# A nanobody against the C-terminal face of Diabrotica thioredoxin

A tyrosine stands out on the last helix of Diabrotica thioredoxin, a small redox protein. With nearby leucines, it forms a hydrophobic patch bordered by amides and acids, and this is the site our nanobody faces. All structures and outcomes here are model predictions, not laboratory measurements.

Target: MLIEIENKADLQNRLKEAGDSLVILEFIASWCGPCKMIGPKVEQLAKRFQDILFFRIDVDEFEDISLQYEVTSMPTFVFMQNNETLETLIGANSEKLVQAVNTYYSLSD

Starting nanobody: DVQLVESGGGLVQPGGSLRLSCAASESIAEIQFLAWYRQGPGEQRELVAVINSRGRAAYADSVKGRFTISRDNAKNMVYLLMSNLRPEDTAVYYCNRVQSSPWGQGTQVTVSS

Structure prediction before any mutation:
Amino acid sequence: MLIEIENKADLQNRLKEAGDSLVILEFIASWCGPCKMIGPKVEQLAKRFQDILFFRIDVDEFEDISLQYEVTSMPTFVFMQNNETLETLIGANSEKLVQAVNTYYSLSD
Amino acid sequence: DVQLVESGGGLVQPGGSLRLSCAASESIAEIQFLAWYRQGPGEQRELVAVINSRGRAAYADSVKGRFTISRDNAKNMVYLLMSNLRPEDTAVYYCNRVQSSPWGQGTQVTVSS
């Protein structure tokens, strides 16, 4: 399931509601070419893995969130569960993204 | 700081089994993610398996169906049961918290044909 995050409070509420679900934070920007290139794959994964919560965060609109997660390059994917980070993937590598999703999806309830 | 000490490595024939142990110096009950990693000769350290606080586990593709990670919070132990071992499983195996340092000395597993 892919959700576009509206603000910091929205992210905090959705992380709380996520419970034991695997959460993937996707940090993007509208000017980011690689983000646009990998976007269709992210949407495909979100449809395929309905128990995984994909939260899309635009770094230009939500600098506070980007700073909190120390994002300096786009796209960045933060895999987490119960508000603890499992892994961070930097860059638009579709193969690594798919591999990580296939590895970690079983941690989700 | 939790100290994690690996043991149980050794020489084993292809197709064999081995159980690795990881002893923690303090309670692991509240640690969300505990993992086994491995590093072969001239290779980067890679994730083998991870287990969360509820006992759900995830595995690298190369070991799925052959390896089982488990945790015993009462004994402060993490285990890796390795079955159907292959020469490419030869590595030093490390136990750690996810995204944590420093690393222990590891335990050597050698699968010899």

Numbering is sequential along each chain rather than by an antibody scheme. At the start, the nanobody's CDR1 and CDR3 meet the target strands carrying Q81, E84, T85 and L86. CDR2 lies along the target's helical T103, Y104 and L107 and reaches its acidic D20 and D109. Each round mutates the current lead, initially this starting nanobody, and is judged against it.

## Round 1: F33S/N52Y

F33S/N52Y is computed to be strongly unfavorable. In CDR1, F33 rests against the target's Q81, E84 and L86, while N52 in CDR2 hydrogen-bonds to Q81. The variant has no reliable placement, perhaps because serine leaves a hollow or tyrosine crowds its neighbors.

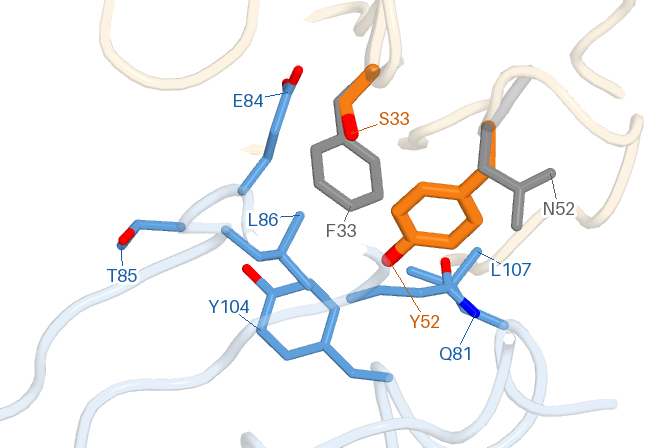
F33S/N52Y overlaid on the earlier pose near target Q81, E84 and L86, with old side chains gray, new ones orange and target residues blue. In every panel, a dashed line is a polar contact in that particular model; the text counts only contacts that most of the models share.

## Round 2: F33M/A57I

With F33M/A57I, the modelled interface deteriorates sharply. Methionine keeps position 33 hydrophobic but gives up the flat ring. Isoleucine adds branching in CDR2 where A57's backbone hydrogen-bonds to the target's S106. Either could explain why the model cannot settle on a complex.

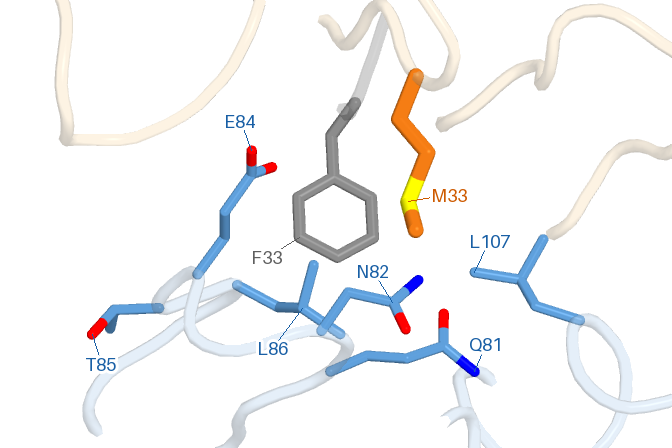
F33M beside target Q81, E84 and L86.

## Round 3: N52D/V98L

N52D/V98L is predicted to destabilize the complex greatly, leaving the binding mode uncertain. Aspartate cannot donate a hydrogen bond to the target's Q81 as asparagine can, and it brings negative charge to an acidic site. In CDR3, leucine may fit less well than V98 against the target's L86.

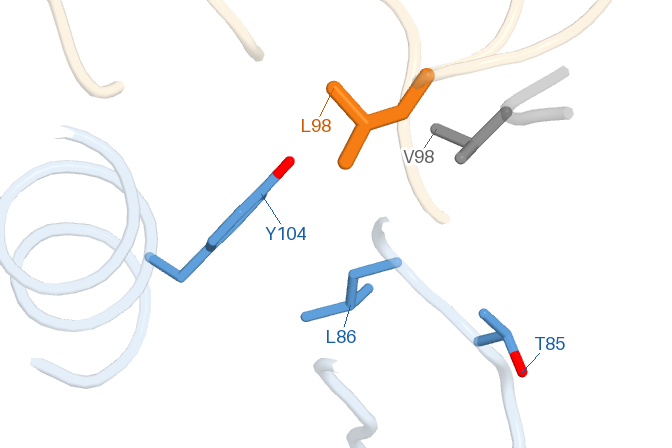
V98L near target T85, L86 and Y104.

## Round 4: F33I/A57S

The F33I/A57S variant is far less likely to bind, by the model, and finds no convincing orientation. Serine is a modest change beside the target's S106, so I suspect the loss of the ring over its Q81, E84 and L86, though the pairing leaves this open.

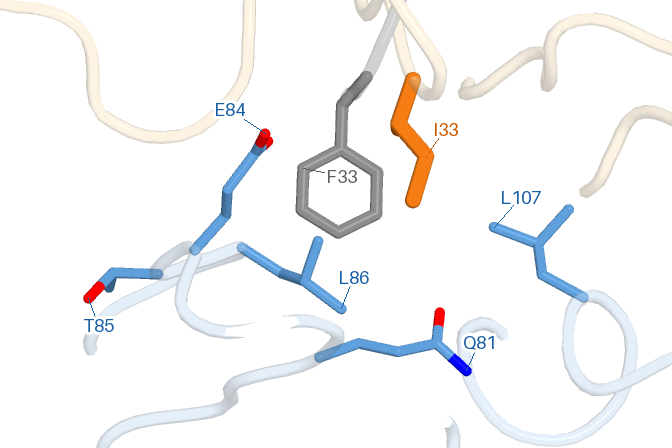
F33I among target Q81, E84 and L86.

## Round 5: N52S/Q99R

N52S/Q99R is predicted to bind much worse. Serine shortens the side chain that reaches the target's Q81, and arginine puts a long cation where the nanobody's Q99 meets the target's T85. Without a trustworthy structure, neither can be singled out.

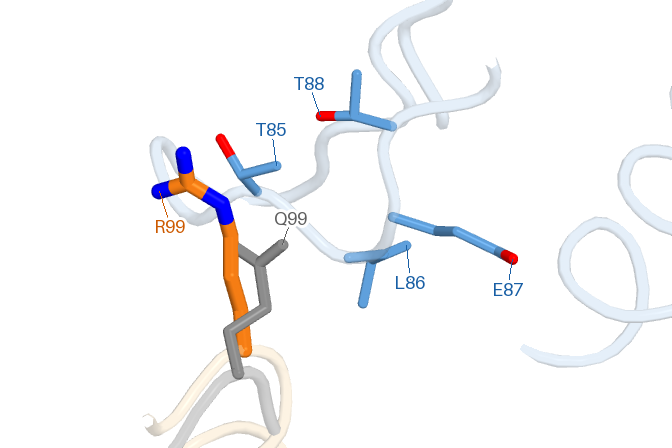
Q99R beside target T85, L86 and E87.

## Round 6: N52S/R54K/A58G

The modelled interface improves with N52S/R54K/A58G, and this variant becomes the current lead. All three CDR2 positions actually give up contacts. S52 loses the bond to the target's Q81, K54 keeps the salt bridge to D20 but not D109, and G58 only grazes the helix that alanine leaned on.

Elsewhere, the nanobody's F33 and V50 now reach the target's L107, and its Q32 gains a hydrogen bond to E84. Smaller side chains may let the surfaces settle together. N52S is evidently tolerable here, which casts suspicion on Q99R in round 5.

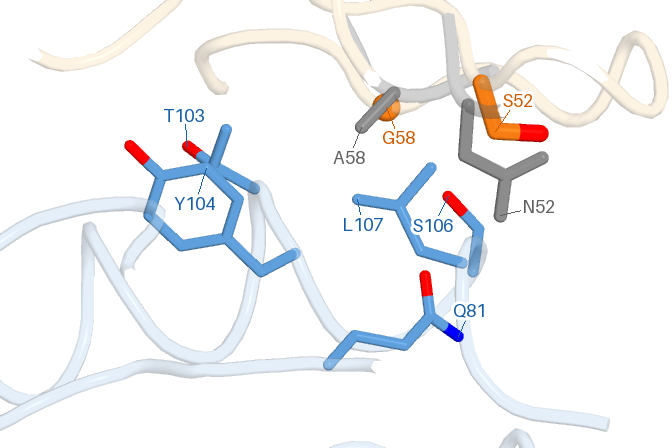
A58G and N52S near target Q81, T103, Y104 and L107.

## Round 7: R56K/Y59I/V98H

R56K/Y59I/V98H is computed to be unfavorable. In CDR2, K56 retains arginine's salt bridge to the target's D109 and its contact with L107, but loses the hydrogen bonds to the S106 and S108 backbone. I59, like the tyrosine before it, hardly engages the target.

H98 adds hydrogen bonds to the target's E84 and T85 backbone, while the nanobody's Q32 loses its bond to E84 and F33 slips off L107. The new polar contacts apparently do not repay the losses.

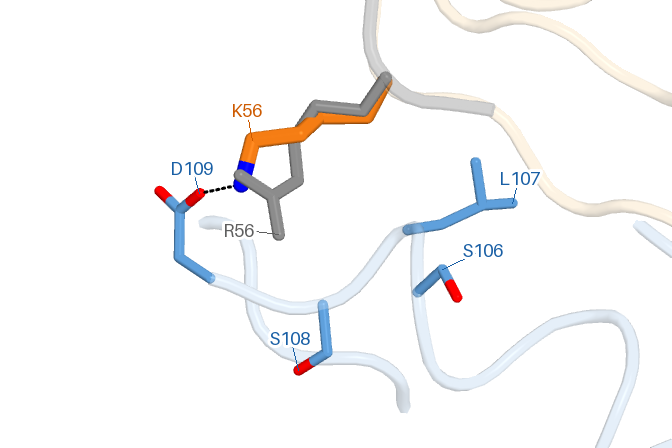
R56K near target S106, L107, S108 and D109.

## Round 8: V98P/Q99M

V98P/Q99M is predicted to stabilize the complex, and both mutations are carried forward. P98 keeps valine's contact with the target's L86, and M99 extends glutamine's reach from T85 and L86 to E87. Proline may stiffen CDR3 while methionine lays a flexible, nonpolar chain along the strand. The gain comes even though the nanobody's Q32 trades its hydrogen bond to the target's E84 for simple contact.

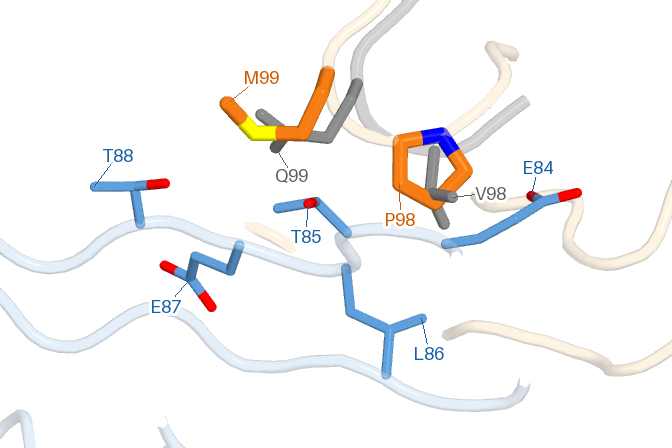
Q99M and V98P along target T85, L86 and E87.

## Round 9: V50T/A57F

V50T/A57F makes binding much less likely, by the model, and no dependable complex emerges. V50 in CDR2 sits against the target's Y104 and L107, so threonine puts a hydroxyl into a hydrophobic contact. A57 only brushes the target's S106 and L107, but there may be no room for a ring.

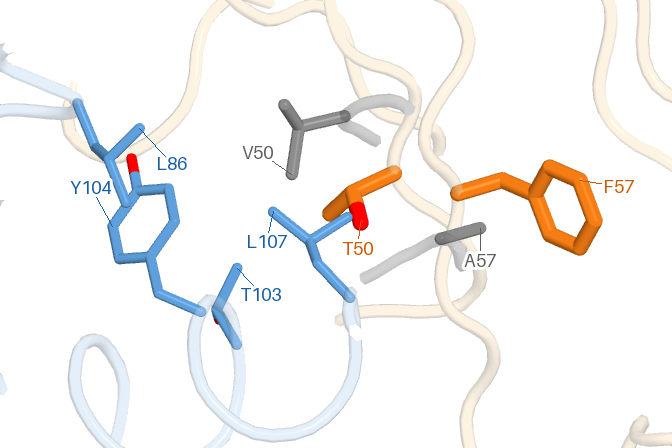
V50T and A57F near target T103, Y104 and L107.

## Round 10: F33V/S52A

The model predicts far worse binding for F33V/S52A and cannot place it securely. S52 has little contact to lose, whereas F33 now spans the target's Q81, E84, L86 and L107. Valine is probably too short to cover that surface.

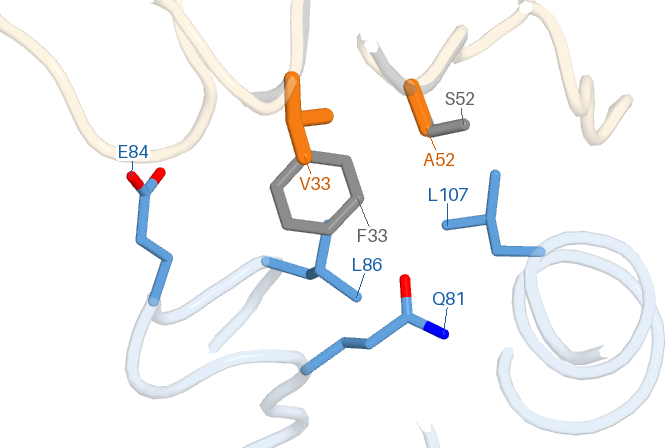
F33V/S52A overlaid on the earlier pose, with target Q81, E84, L86 and L107.

## Round 11: S52Y/K54I

S52Y/K54I is computed to be highly unfavorable, with no well-defined pose. Isoleucine cannot replace K54's salt bridge to the target's D20. Tyrosine at 52, as in round 1, may be too bulky where serine just skims the target's L107.

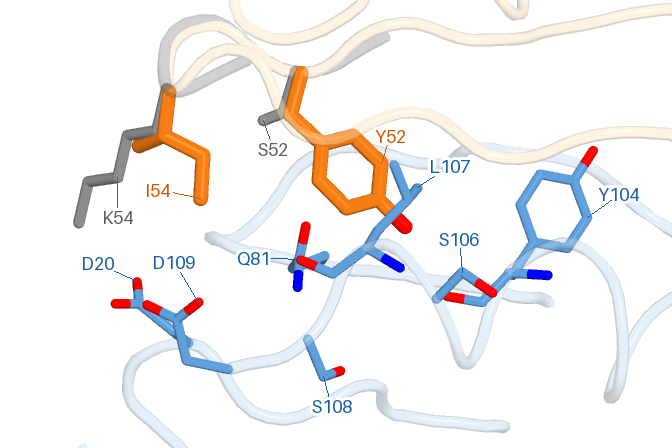
S52Y/K54I overlaid on the earlier pose, near target D20, Q81 and L107.

## Round 12: V50L/A57H/P98F

After V50L/A57H/P98F, the modelled interface deteriorates badly. All three side chains grow: position 50 against the target's Y104 and L107, 57 beside S106, and 98 against L86. Crowding is plausible, but the predicted structure is too uncertain to locate it.

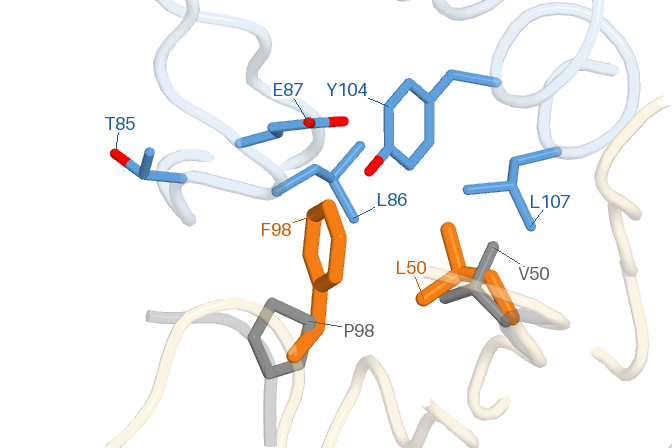
V50L and P98F overlaid on the earlier pose, near target L86, Y104 and L107.

## Round 13: Y59D/R97I

Y59D/R97I is predicted to destabilize the complex severely, leaving no credible docking. In the current lead, Y59 bonds to the target's T103 through its backbone, and R97 in CDR3 lies at the fringe of the target's E84. These contacts explain little. Both mutations make the nanobody more negative against an acidic site, and either might disturb its own loops.

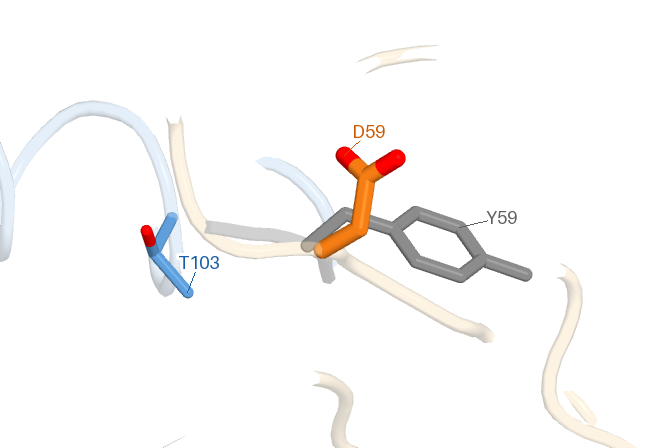
Y59D overlaid on the earlier pose, beside target T103.

## Round 14: Q32N/F33Y

Q32N/F33Y is predicted to bind better and takes over as the current lead. Y33 preserves phenylalanine's contacts with the target's Q81, E84, L86 and L107 and adds hydrogen bonds to Q81 and N82. The shorter N32 still touches the target's E84 and now hydrogen-bonds to it. Tyrosine seems well matched to a hydrophobic patch with a polar rim, although the two mutations cannot be credited separately.

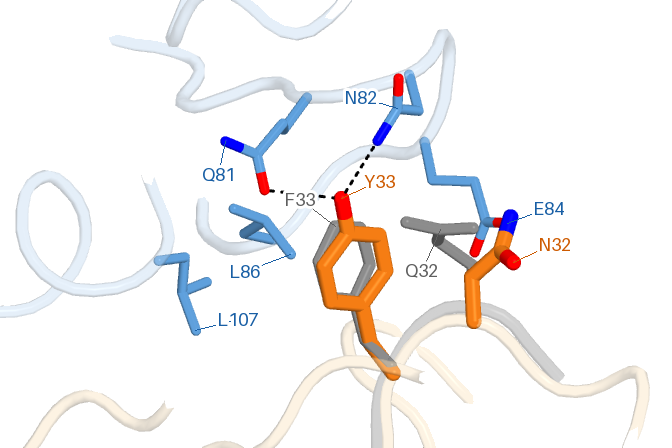
F33Y and Q32N with target Q81, N82, E84, L86 and L107.

## Round 15: Y33L/V50T

By the model, Y33L/V50T is much less likely to bind, and its position on the target is unresolved. Leucine lacks both the ring and the hydroxyl that engage the target's Q81 and N82. Threonine again brings polarity against its Y104 and L107.

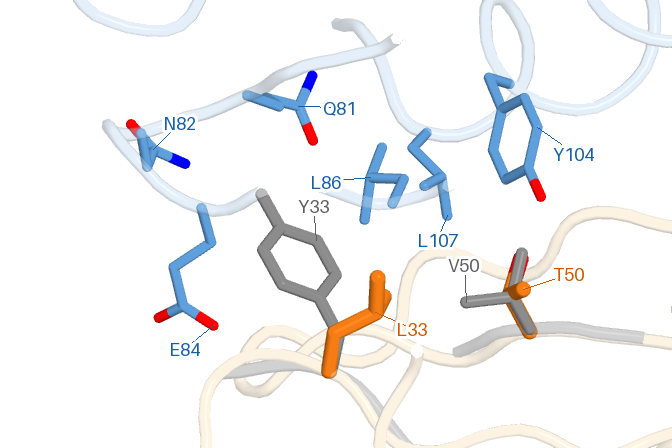
Y33L/V50T overlaid on the earlier pose, near target Q81, N82, Y104 and L107.

## Round 16: Y33M/R56L/A57V

The computed effect of Y33M/R56L/A57V is very unfavorable, and no clear binding mode remains. Methionine cannot reproduce Y33's bonds to the target's Q81 and N82, nor can leucine reproduce R56's bonds to the S106 and S108 backbone. Valine also enlarges position 57, so there are several possible causes.

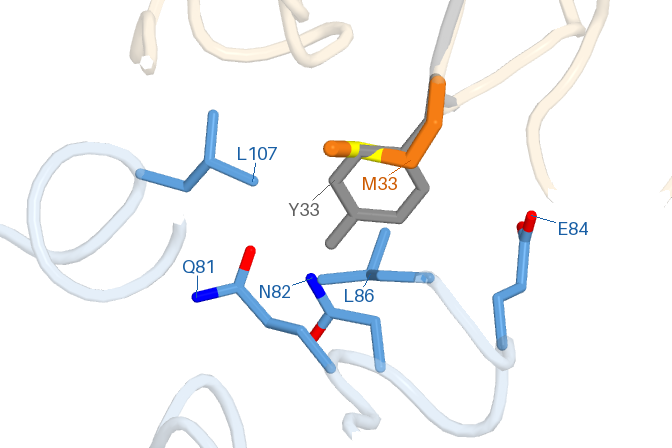
Y33M overlaid on the earlier pose, among target Q81, N82, L86 and L107.

## Round 17: N32E/Y33W/K54S

N32E/Y33W/K54S is predicted to bind far worse, without a reliable pose. Glutamate puts a like charge beside the target's E84, and serine removes the salt bridge to its D20. Tryptophan is aromatic but larger than tyrosine and lacks its hydroxyl. In this company, it cannot be judged alone.

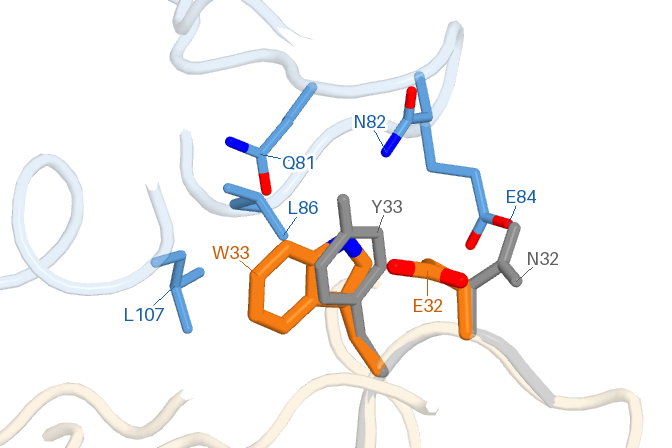
Y33W and N32E overlaid on the earlier pose, near target Q81, N82 and E84.

## Round 18: R56N/Y59K

R56N/Y59K leaves the modelled interface about as good as before, so the current lead stays. N56 still touches the target's L107, and exchanges arginine's bonds to the S106 and S108 backbone for bonds to the L107 backbone and D109. K59 keeps the backbone bond to the target's T103.

The nanobody's K54 also gains a salt bridge to D109, and its M99 regains contact with L86. Position 56 seems able to grip the target's tail in more than one way.

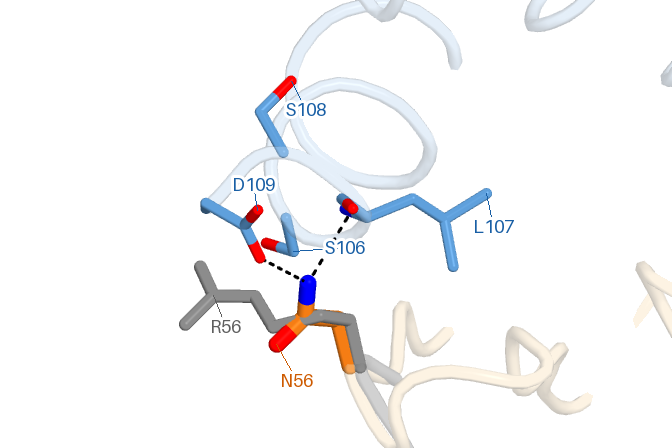
R56N beside target S106, L107, S108 and D109.

## Round 19: A57T/M99G

A57T/M99G is computed to be strongly unfavorable. T57 makes the same glancing contact with the target's S106 and L107 as alanine, whereas G99 loses methionine's hold on T85 and E87. That loss, perhaps with a floppier CDR3, is the likelier cause.

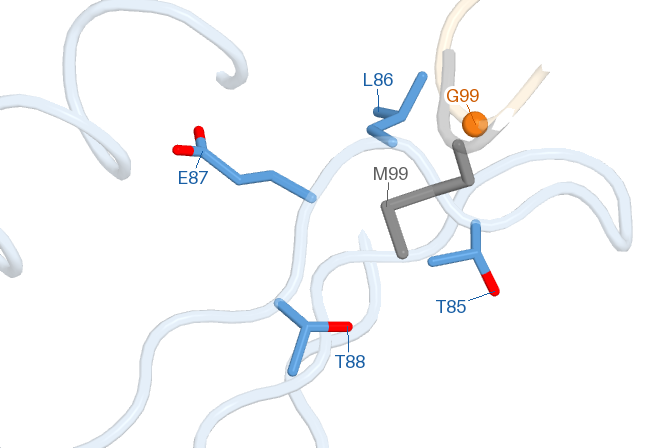
M99G beside target T85, L86 and E87.

## The resulting nanobody

The best design is the round 14 lead, which combines N52S/R54K/A58G, V98P/Q99M and Q32N/F33Y. It is predicted to bind far better than the start, with a confidently modelled interface.

Final nanobody: DVQLVESGGGLVQPGGSLRLSCAASESIAEINYLAWYRQGPGEQRELVAVISSKGRAGYADSVKGRFTISRDNAKNMVYLLMSNLRPEDTAVYYCNRPMSSPWGQGTQVTVSS

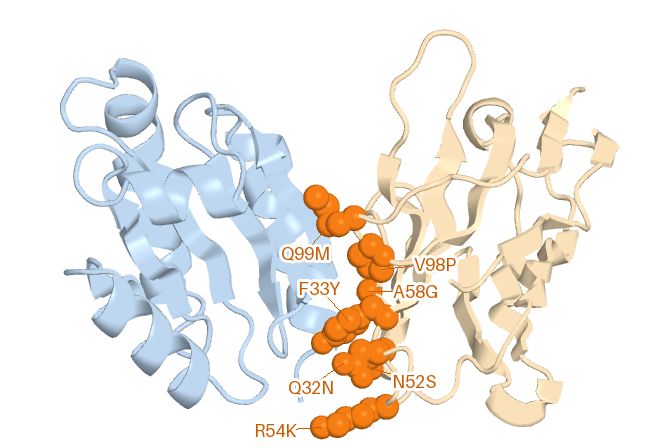
The final complex, with the target pale blue, the nanobody pale orange and the side chains that differ from the start as orange spheres.

## What this target wants

The predictions favor a hydrophobic center with hydrogen bonds around its edge. Tyrosine at nanobody position 33 supplies both, covering the target's L86 and L107 while bonding to Q81 and N82. The nanobody's V50 and framework L47 cover the target's Y104. In CDR3, a compact P98 and a long, nonpolar M99 suit the target's T85–E87 strand.

At the rim, the model favors a neutral amide at 32 for the target's E84 and a cation at 54 for its D20. Position 56 does best with hydrogen bonds to the backbone of the target's tail, from arginine or asparagine. Position 59 bonds through its own backbone and can accept lysine. Positions 52, 57 and 58 appear best kept small.

The predictions argue against losing the ring at 33, replacing V50 or A57, adding bulk at 52 or 98, stripping the side chain from 99, and introducing acids. Every mutation arrived with at least one other, so these preferences are inferences from combinations.